# Side-chain replacements in a minibinder against a DUF327 protein

An asparagine, polar among oily neighbours, sat on a helix of the target, a DUF327 domain-containing protein. Variants of a 77-residue helical minibinder were set against this target, each made from and compared with the best design so far, called the incumbent. All structures and binding outcomes were computed predictions, and none was measured.

Target sequence: MEVNKVNRTSGAKGTSKADGMTEKTTFTEILTQKRDATQIERFNQRLLDIERQGERLAEHRTVDDLNKFKRLVKDMLDETVKFGLKLEERQGFNRRGRNKIYKIIKEVDKKLLEVTDAALDKQKKNIEILALVGEIKGLLVNIYT

Starting binder sequence: SLDEGFYEFLETLMGQLKSASPSFGIAIARMQFKIVRGELREEGLDSPEIMREVDRMQEEFLKELRRVFRERAEAQQ

Predicted starting complex, target first:
């Protein structure tokens, strides 16, 4: 349905219906005009880039692939912290939620060391590297679940 | 019901997630709906009616995303 709440009835009382259009305009502004929509696409793209780069790292195991993977993960963490702190300032998060975010960041940092070791170890199989990448991906999205 | 911008957001999100692994795509979708709820609360657009509609749209989106992942898996056989 179009989000316009104005009825089609004759216009003798039409002025009182403008409030529904204002609410729909504000909602559109949240999702279509504010940088939040662009930021949301960027969040998603960062997560998908991490998945793809993790696959490249497991396959090729170059220092460049490792450094690129680590940079993508750390950039995503920075975005996650900014968003989590913004939600805390508005409402809905408390000190327990903030502690969860910082604990997950520490776990991701530890997993990045494990990925480094596995990627440079010729005895590790690609599936073992992909499992570690999977753990990092799970940690990154777990902040919000 | 929600506005045209929300449906465009859902189409864009579906397009982004079609190529993700199923578990990660679902996780990202859940994260994105949590962000949307936070944004609505910030603007005071968090009436129970609006939040129930967001919940229904999340359920519908996840159902469709899972259907897409199942069809992809079947095509790979």
């Amino acid at each position: 349905m179009e989000v316009n709440k104005v009825n089609r009835t004759s216009g003798a009382k039409g002025t009182s219906k403008a409030d529904g259009m204002t609410e729909k305009t504000t909602f559109t502004e949240i999702l279509t005009q504010k940088r939040d929509a662009t930021q949301i696409e960027r969040f998603n793209q960062r997560l998908l880039d991490i998945e793809r780069q993790g696959e490249r790292l497991a396959e090729h195991r170059t220092v460049d692939d490792l450094n690129k993977f680590k940079r993508l993960v750390k950039d995503m963490l920075d975005e996650t912290v900014k968003f989590g702190l913004k939600l805390e300032e508005r409402q809905g998060f408390n000190r327990r939620g903030r502690n969860k975010i910082y604990k997950i960041i520490k776990e991701v940092d530890k997993k990045l060391l494990e990925v480094t070791d596995a990627a440079l170890d010729k005895q590790k199989k690609n599936i073992e590297i992909l499992a570690l990448v999977g753990e990092i991906k799970g940690l990154l999205v777990n902040i919000y679940t | 019901s929600l506005d045209e911008g929300f449906y465009e957001f859902l189409e864009t999100l579906m397009g982004q997630l079609k190529s993700a692994s199923p578990s990660f795509g679902i996780a990202i979708a859940r994260m994105q709906f949590k962000i949307v709820r936070g944004e609505l609360r910030e603007e005071g657009l968090d009436s129970p009616e609006i939040m129930r509609e967001v919940d229904r749209m999340q359920e519908e989106f996840l159902k469709e995303l899972r259907r897409v992942f199942r069809e992809r898996a079947e095509a790979q056989q």

## 1. Lys34Met

Binder Lys34, in helix 2, had no assignable contacts because the starting design could not be placed reliably on the target. With methionine there, the variant was expected to be a weaker binder. It also lacked a dependable placement, leaving no contacts to explain the decline.

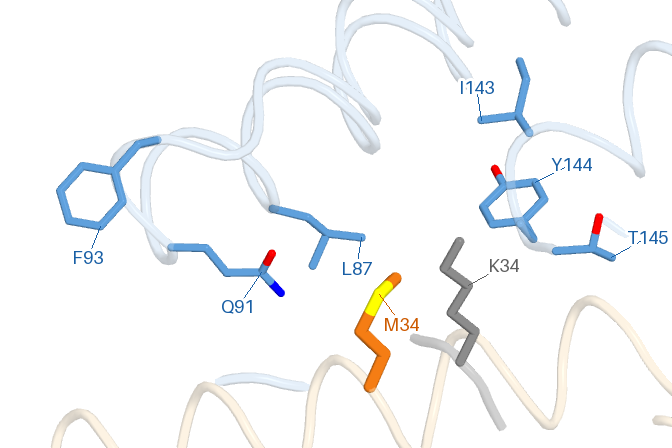
Lys34Met is shown with the old side chain gray, the new one orange, and target Leu87, Gln91, Tyr144 and Thr145 blue. Dashes in these pictures mark polar contacts in a single prediction; some don't hold up in repeat predictions, and the text doesn't count them.

## 2. Glu39Ile

Still on the unplaced starting design, isoleucine replaced Glu39 in helix 2. This variant was expected to be a far stronger binder and became the incumbent. Ile39 rested against target Ile30, suggesting that this hydrophobic spot welcomed a branched hydrocarbon over a carboxylate, which is costly to remove from water.

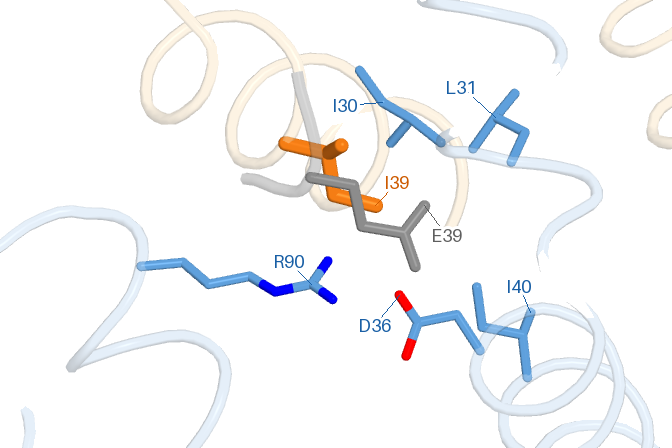
Glu39Ile is shown with target Ile30, Leu31, Asp36, Ile40 and Arg90.

## 3. Met31Glu

Binder Met31, in helix 2, nestled among target Phe43, Leu47, Val141 and Tyr144. Glutamate was expected to make a far weaker binder. No trustworthy complex emerged, probably because a charge was poorly accommodated among those aliphatic and aromatic groups.

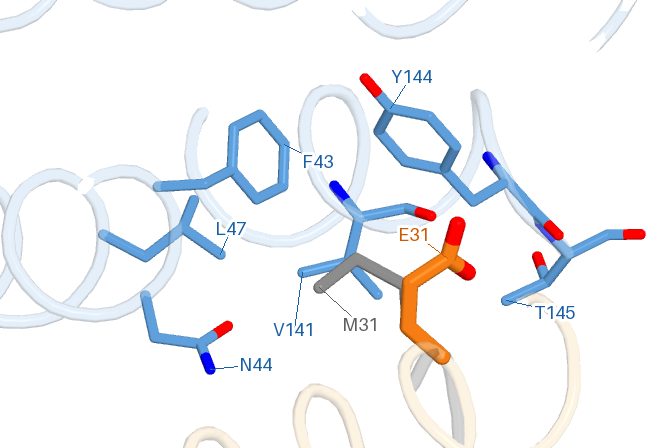
Met31Glu is overlaid on the earlier design's pose, with target Phe43, Leu47, Val141 and Tyr144.

## 4. Phe24Arg

Arginine replaced helix 2's Phe24, which lay against target Leu47, Glu51, Lys137 and Val141. A far weaker binder was expected, and its position became uncertain. Although arginine could in principle pair with Glu51, it likely matched the nonpolar surface poorly and may have been repelled by Lys137.

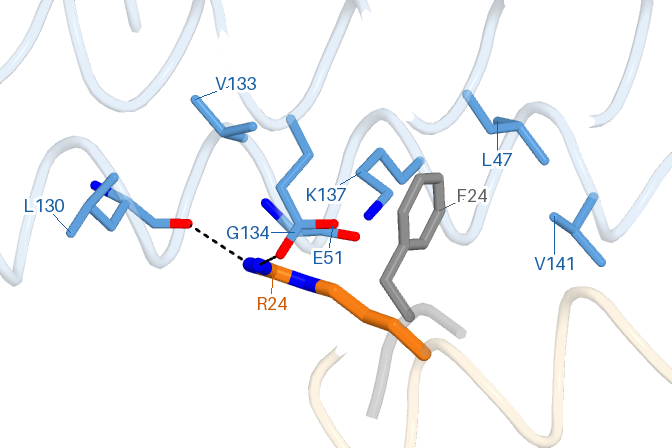
Phe24Arg appears beside target Leu47, Glu51, Lys137 and Val141.

## 5. Glu42Ala

Binder Glu42, in helix 2, leaned on target Arg90 and formed a salt bridge with it. The alanine variant was expected to be a stronger binder, making Glu39Ile + Glu42Ala the incumbent. Ala42 touched target Arg90 and Gln91, while binder Ala27 gained contact with target Val141. Exposed salt bridges often contribute little, and a small, helix-favoring residue may have allowed a closer fit.

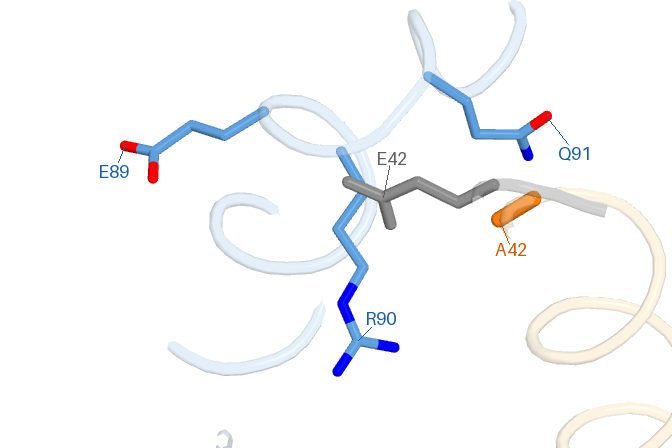
Glu42Ala is shown with target Glu89, Arg90 and Gln91.

## 6. Glu43Trp

Next along helix 2, Glu43 contacted target Ile30 and made its own salt bridge to target Arg90. Tryptophan here was expected to give a much weaker binder. The ring touched target Ile30, Lys34 and Arg90 but could not preserve the charge pair. Binder Ile35 gained target Ile40, while binder Met31 and Ala42 lost target Phe43 and Gln91, respectively. Both lost charge and added bulk may have hurt.

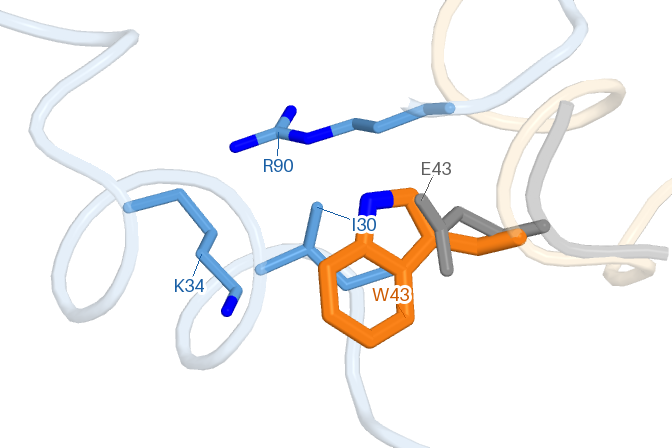
Glu43Trp appears with target Ile30, Lys34 and Arg90.

## 7. Ala27Thr

The methyl group of Ala27, in binder helix 2, met target Val141. With threonine, the design was expected to be a far weaker binder. Thr27 still reached Val141, but the binder shifted and its Ile35 parted from target Phe83. The space was probably too tight for a branched, partly polar side chain.

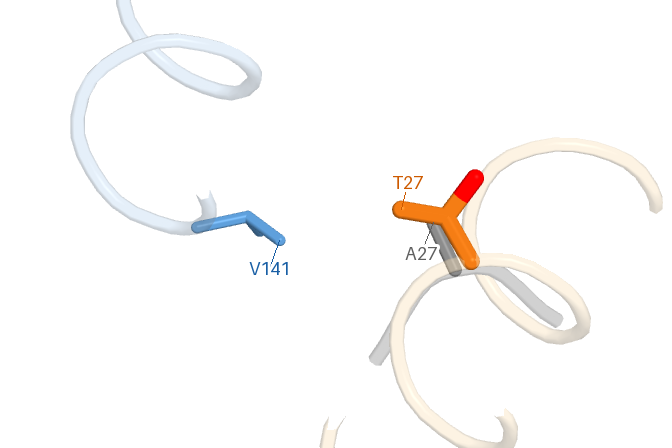
Ala27Thr is shown beside target Val141.

## 8. Ala20Trp

Ala20, in a binder loop, only grazed target Leu48 and Glu51. Its tryptophan variant was expected to be a much weaker binder. No reliable arrangement remained to inspect, but the large ring may have crowded the interface or distorted the loop.

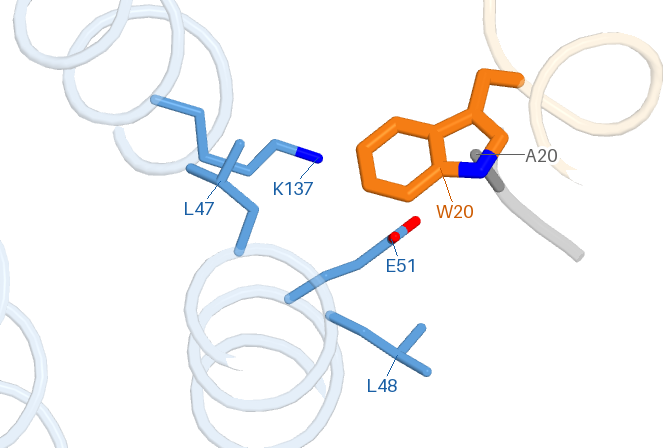
Ala20Trp appears with target Leu47, Leu48, Glu51 and Lys137.

## 9. Glu43Arg

This replacement reversed the charge of binder Glu43, the partner of target Ile30 and Arg90. The expectation was a weaker binder, though less severely so than with tryptophan. Arg43 kept the Ile30 contact without the salt bridge. Binder Phe6 gained target Leu31, and binder Val36 lost target Phe27. Together, the two replacements suggested a preference for negative charge here.

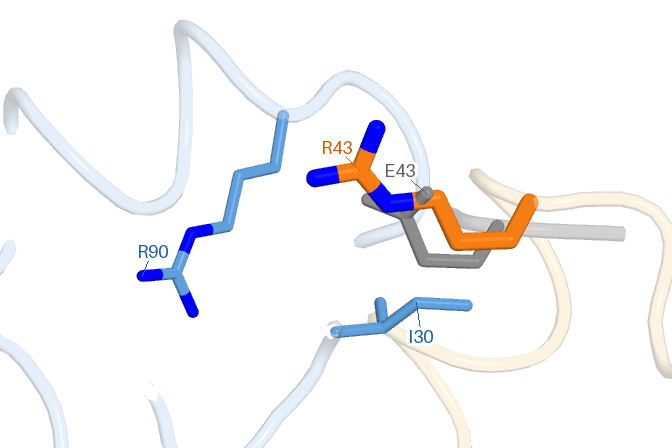
Glu43Arg is shown with target Ile30 and Arg90.

## 10. Phe24Met

Methionine replaced binder Phe24 amid target Leu47, Glu51, Lys137 and Val141. This was expected to be a far weaker binder. Met24 retained only Glu51 and Lys137, and the backbone of binder Ser21 lost its hydrogen bond to Glu51. New contacts from binder Gln16 and Ile28 did not compensate. Since arginine also fared badly, the site seemed to need the ring's shape as well as its hydrophobicity.

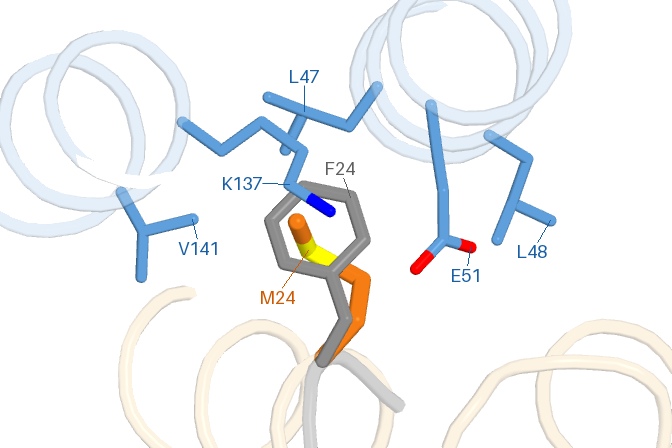
Phe24Met appears among target Leu47, Leu48, Glu51, Lys137 and Val141.

## 11. Phe6Leu

In binder helix 1, Phe6 lay against target Phe27. Leucine was expected to leave binding about the same, so the incumbent stayed. Leu6 still met Phe27, although binder Ala42 lost target Gln91. An aliphatic side chain apparently served here as well as a ring.

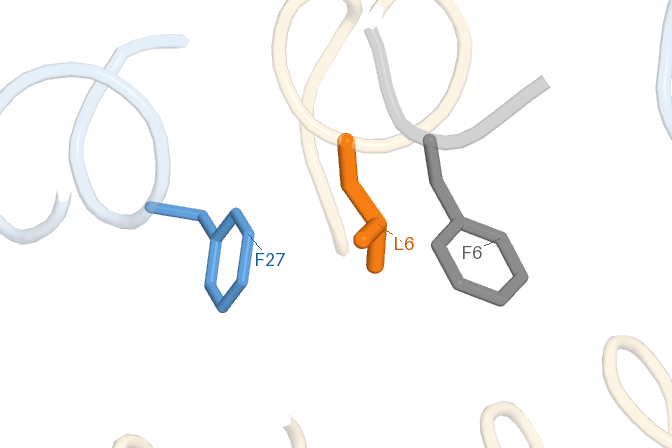
Phe6Leu is shown beside target Phe27.

## 12. Gln32Asn

Gln32, in binder helix 2, both pressed against and hydrogen-bonded to target Asn44. Shortened to asparagine, it was expected to yield a stronger binder, and the replacement was carried forward. Asn32 kept only the hydrogen bond. Binder Ile28 now reached target Asn44 and Leu48, and binder Phe9 reached target Ala37, though binder Met31 lost target Phe43. The shorter amide may have let surrounding side chains settle closer.

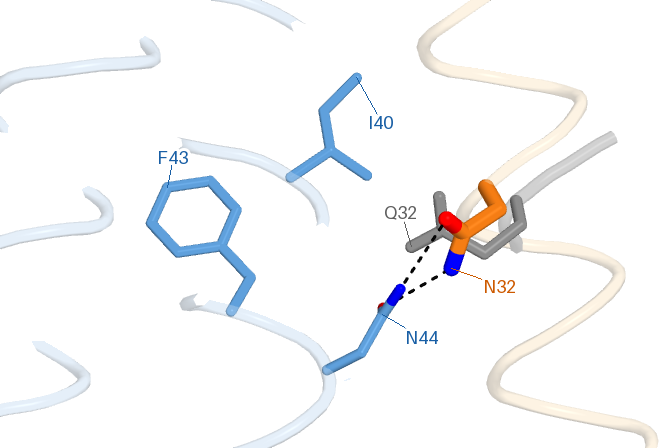
Gln32Asn appears with target Ile40, Phe43 and Asn44.

## 13. Gly5Ser

Binder Gly5, in helix 1, brushed target Thr28. The serine variant was expected to bind about as well and was not kept. Ser5 contacted target Leu31, but binder Asp3 lost its hydrogen bonds to target Thr28, so gain and loss may have cancelled.

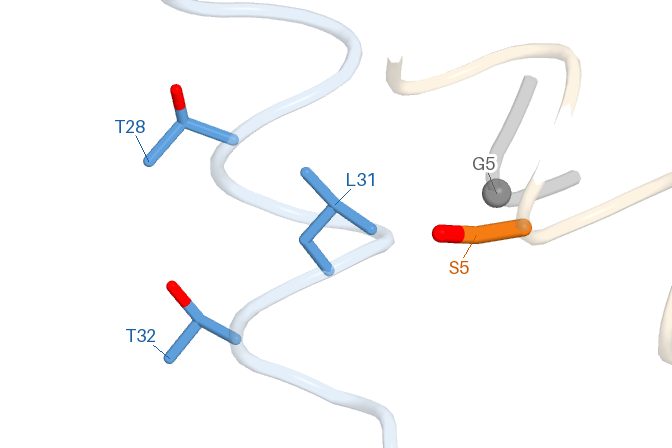
Gly5Ser is shown with target Thr28, Leu31 and Thr32.

## 14. Glu4Trp

Glu4, also in binder helix 1, had no lasting contact with the target. Neither a stronger nor a weaker binder was expected from tryptophan, and the incumbent stood. Trp4 merely skimmed target Thr28, while binder Ile50 lost target Glu23. The ring probably buried too little surface to matter.

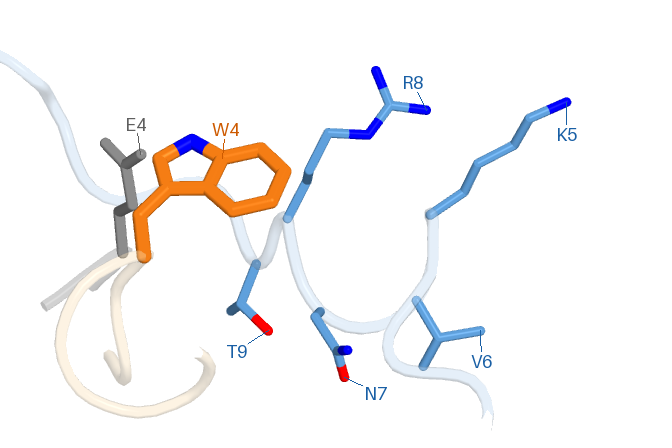
Glu4Trp appears with target Lys5, Val6, Asn7, Arg8 and Thr9.

## 15. Ser1Thr

At the binder's N-terminus, the backbone of Ser1 hydrogen-bonded to target Lys24. Expected binding was essentially unchanged with threonine, and serine stayed. Thr1 found no steady partner, which suggested that the terminal hydrogen bond was worth little.

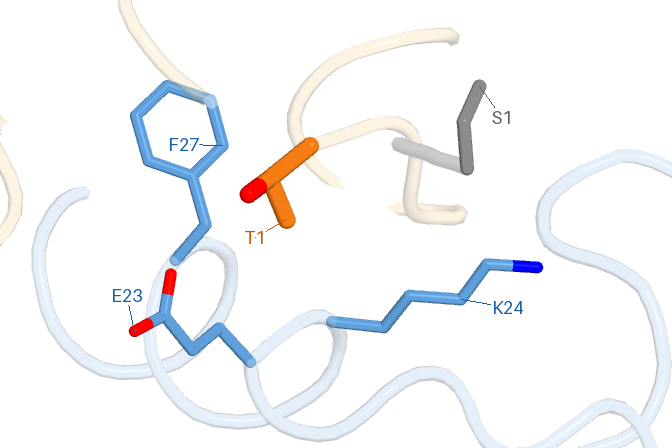
Ser1Thr is shown with the old binder overlaid on the new pose, beside target Glu23, Lys24 and Phe27.

## 16. Phe6Leu

Leucine again replaced binder Phe6 opposite target Phe27, now in an incumbent carrying Asn32. The variant was expected to be a comparable binder and was set aside. Leu6 kept the Phe27 contact, and binder Met31 regained target Phe43. Binder Gln16, Ala27 and Glu43 lost, respectively, a hydrogen bond to target Asn44, contact with target Val141 and the salt bridge to target Arg90. That bridge alone therefore seemed unlikely to explain the sensitivity of position 43.

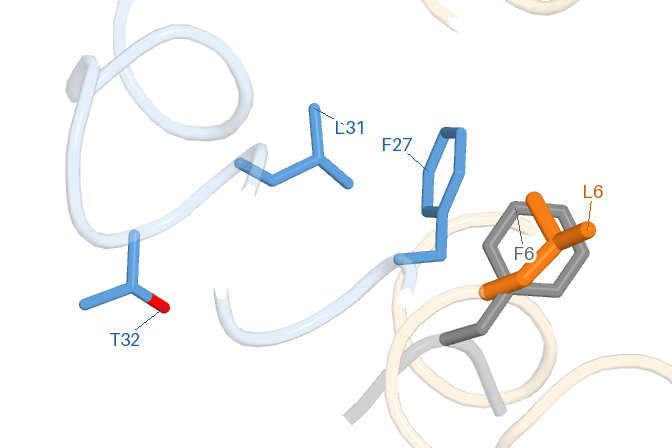
Phe6Leu appears with target Phe27, Leu31 and Thr32.

## 17. Ser1Arg

Arginine replaced binder Ser1, whose backbone bonded to target Lys24. A binder of similar strength was expected, so the incumbent remained. Arg1 made only glancing contact with target Glu23, consistent with a loose, tolerant chain end.

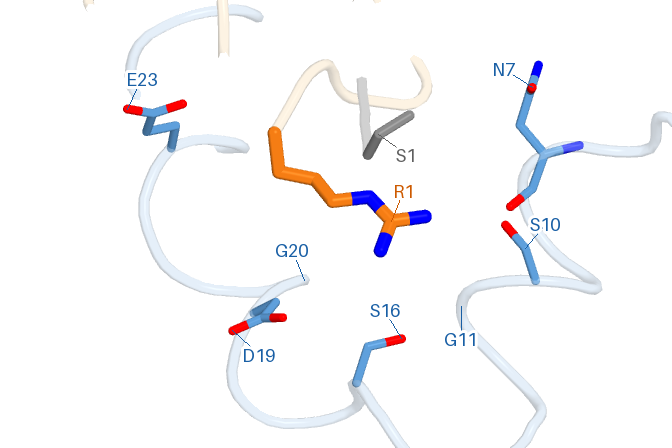
Ser1Arg is shown with target Ser16, Asp19, Gly20 and Glu23.

## What the predictions favored

The best design was Gln32Asn + Glu39Ile + Glu42Ala. It had a confidently modelled interface and was expected to be a far stronger binder than the start.

Final binder sequence: SLDEGFYEFLETLMGQLKSASPSFGIAIARMNFKIVRGILRAEGLDSPEIMREVDRMQEEFLKELRRVFRERAEAQQ

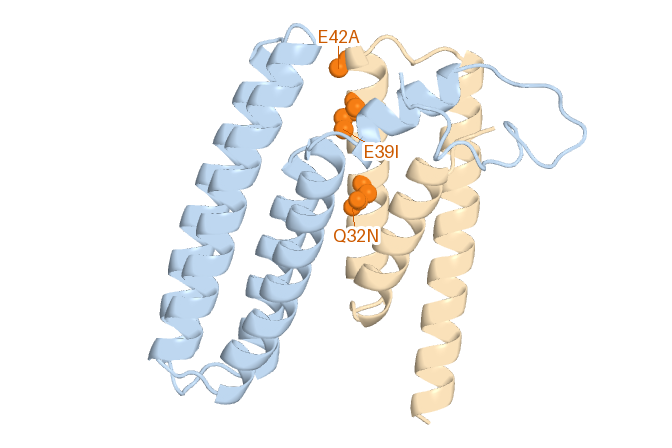
The final complex shows the target in pale blue, the binder in pale orange, and the side chains that differ from the start as orange spheres.

The predictions favored a largely hydrophobic face on binder helix 2. Aromatic Phe24 and flexible Met31 covered target Leu47 and Val141, with small Ala27 alongside, while binder Ile35 met target Ile40, Phe83 and Tyr144. At binder position 39, isoleucine was much preferred to glutamate, although its partner had changed from target Ile30 to Asp36 by the final model.

Around that face, the models preferred a short amide at binder position 32 for target Asn44, alanine at 42 beside target Gln91, and glutamate at 43 near target Arg90. Binder positions 1, 4, 5 and 6 tolerated the replacements tried without benefiting. The predictions argued against putting charge at 24 or 31, removing the ring at 24, enlarging the alanines at 20 or 27, and placing a bulky or positive side chain at 43.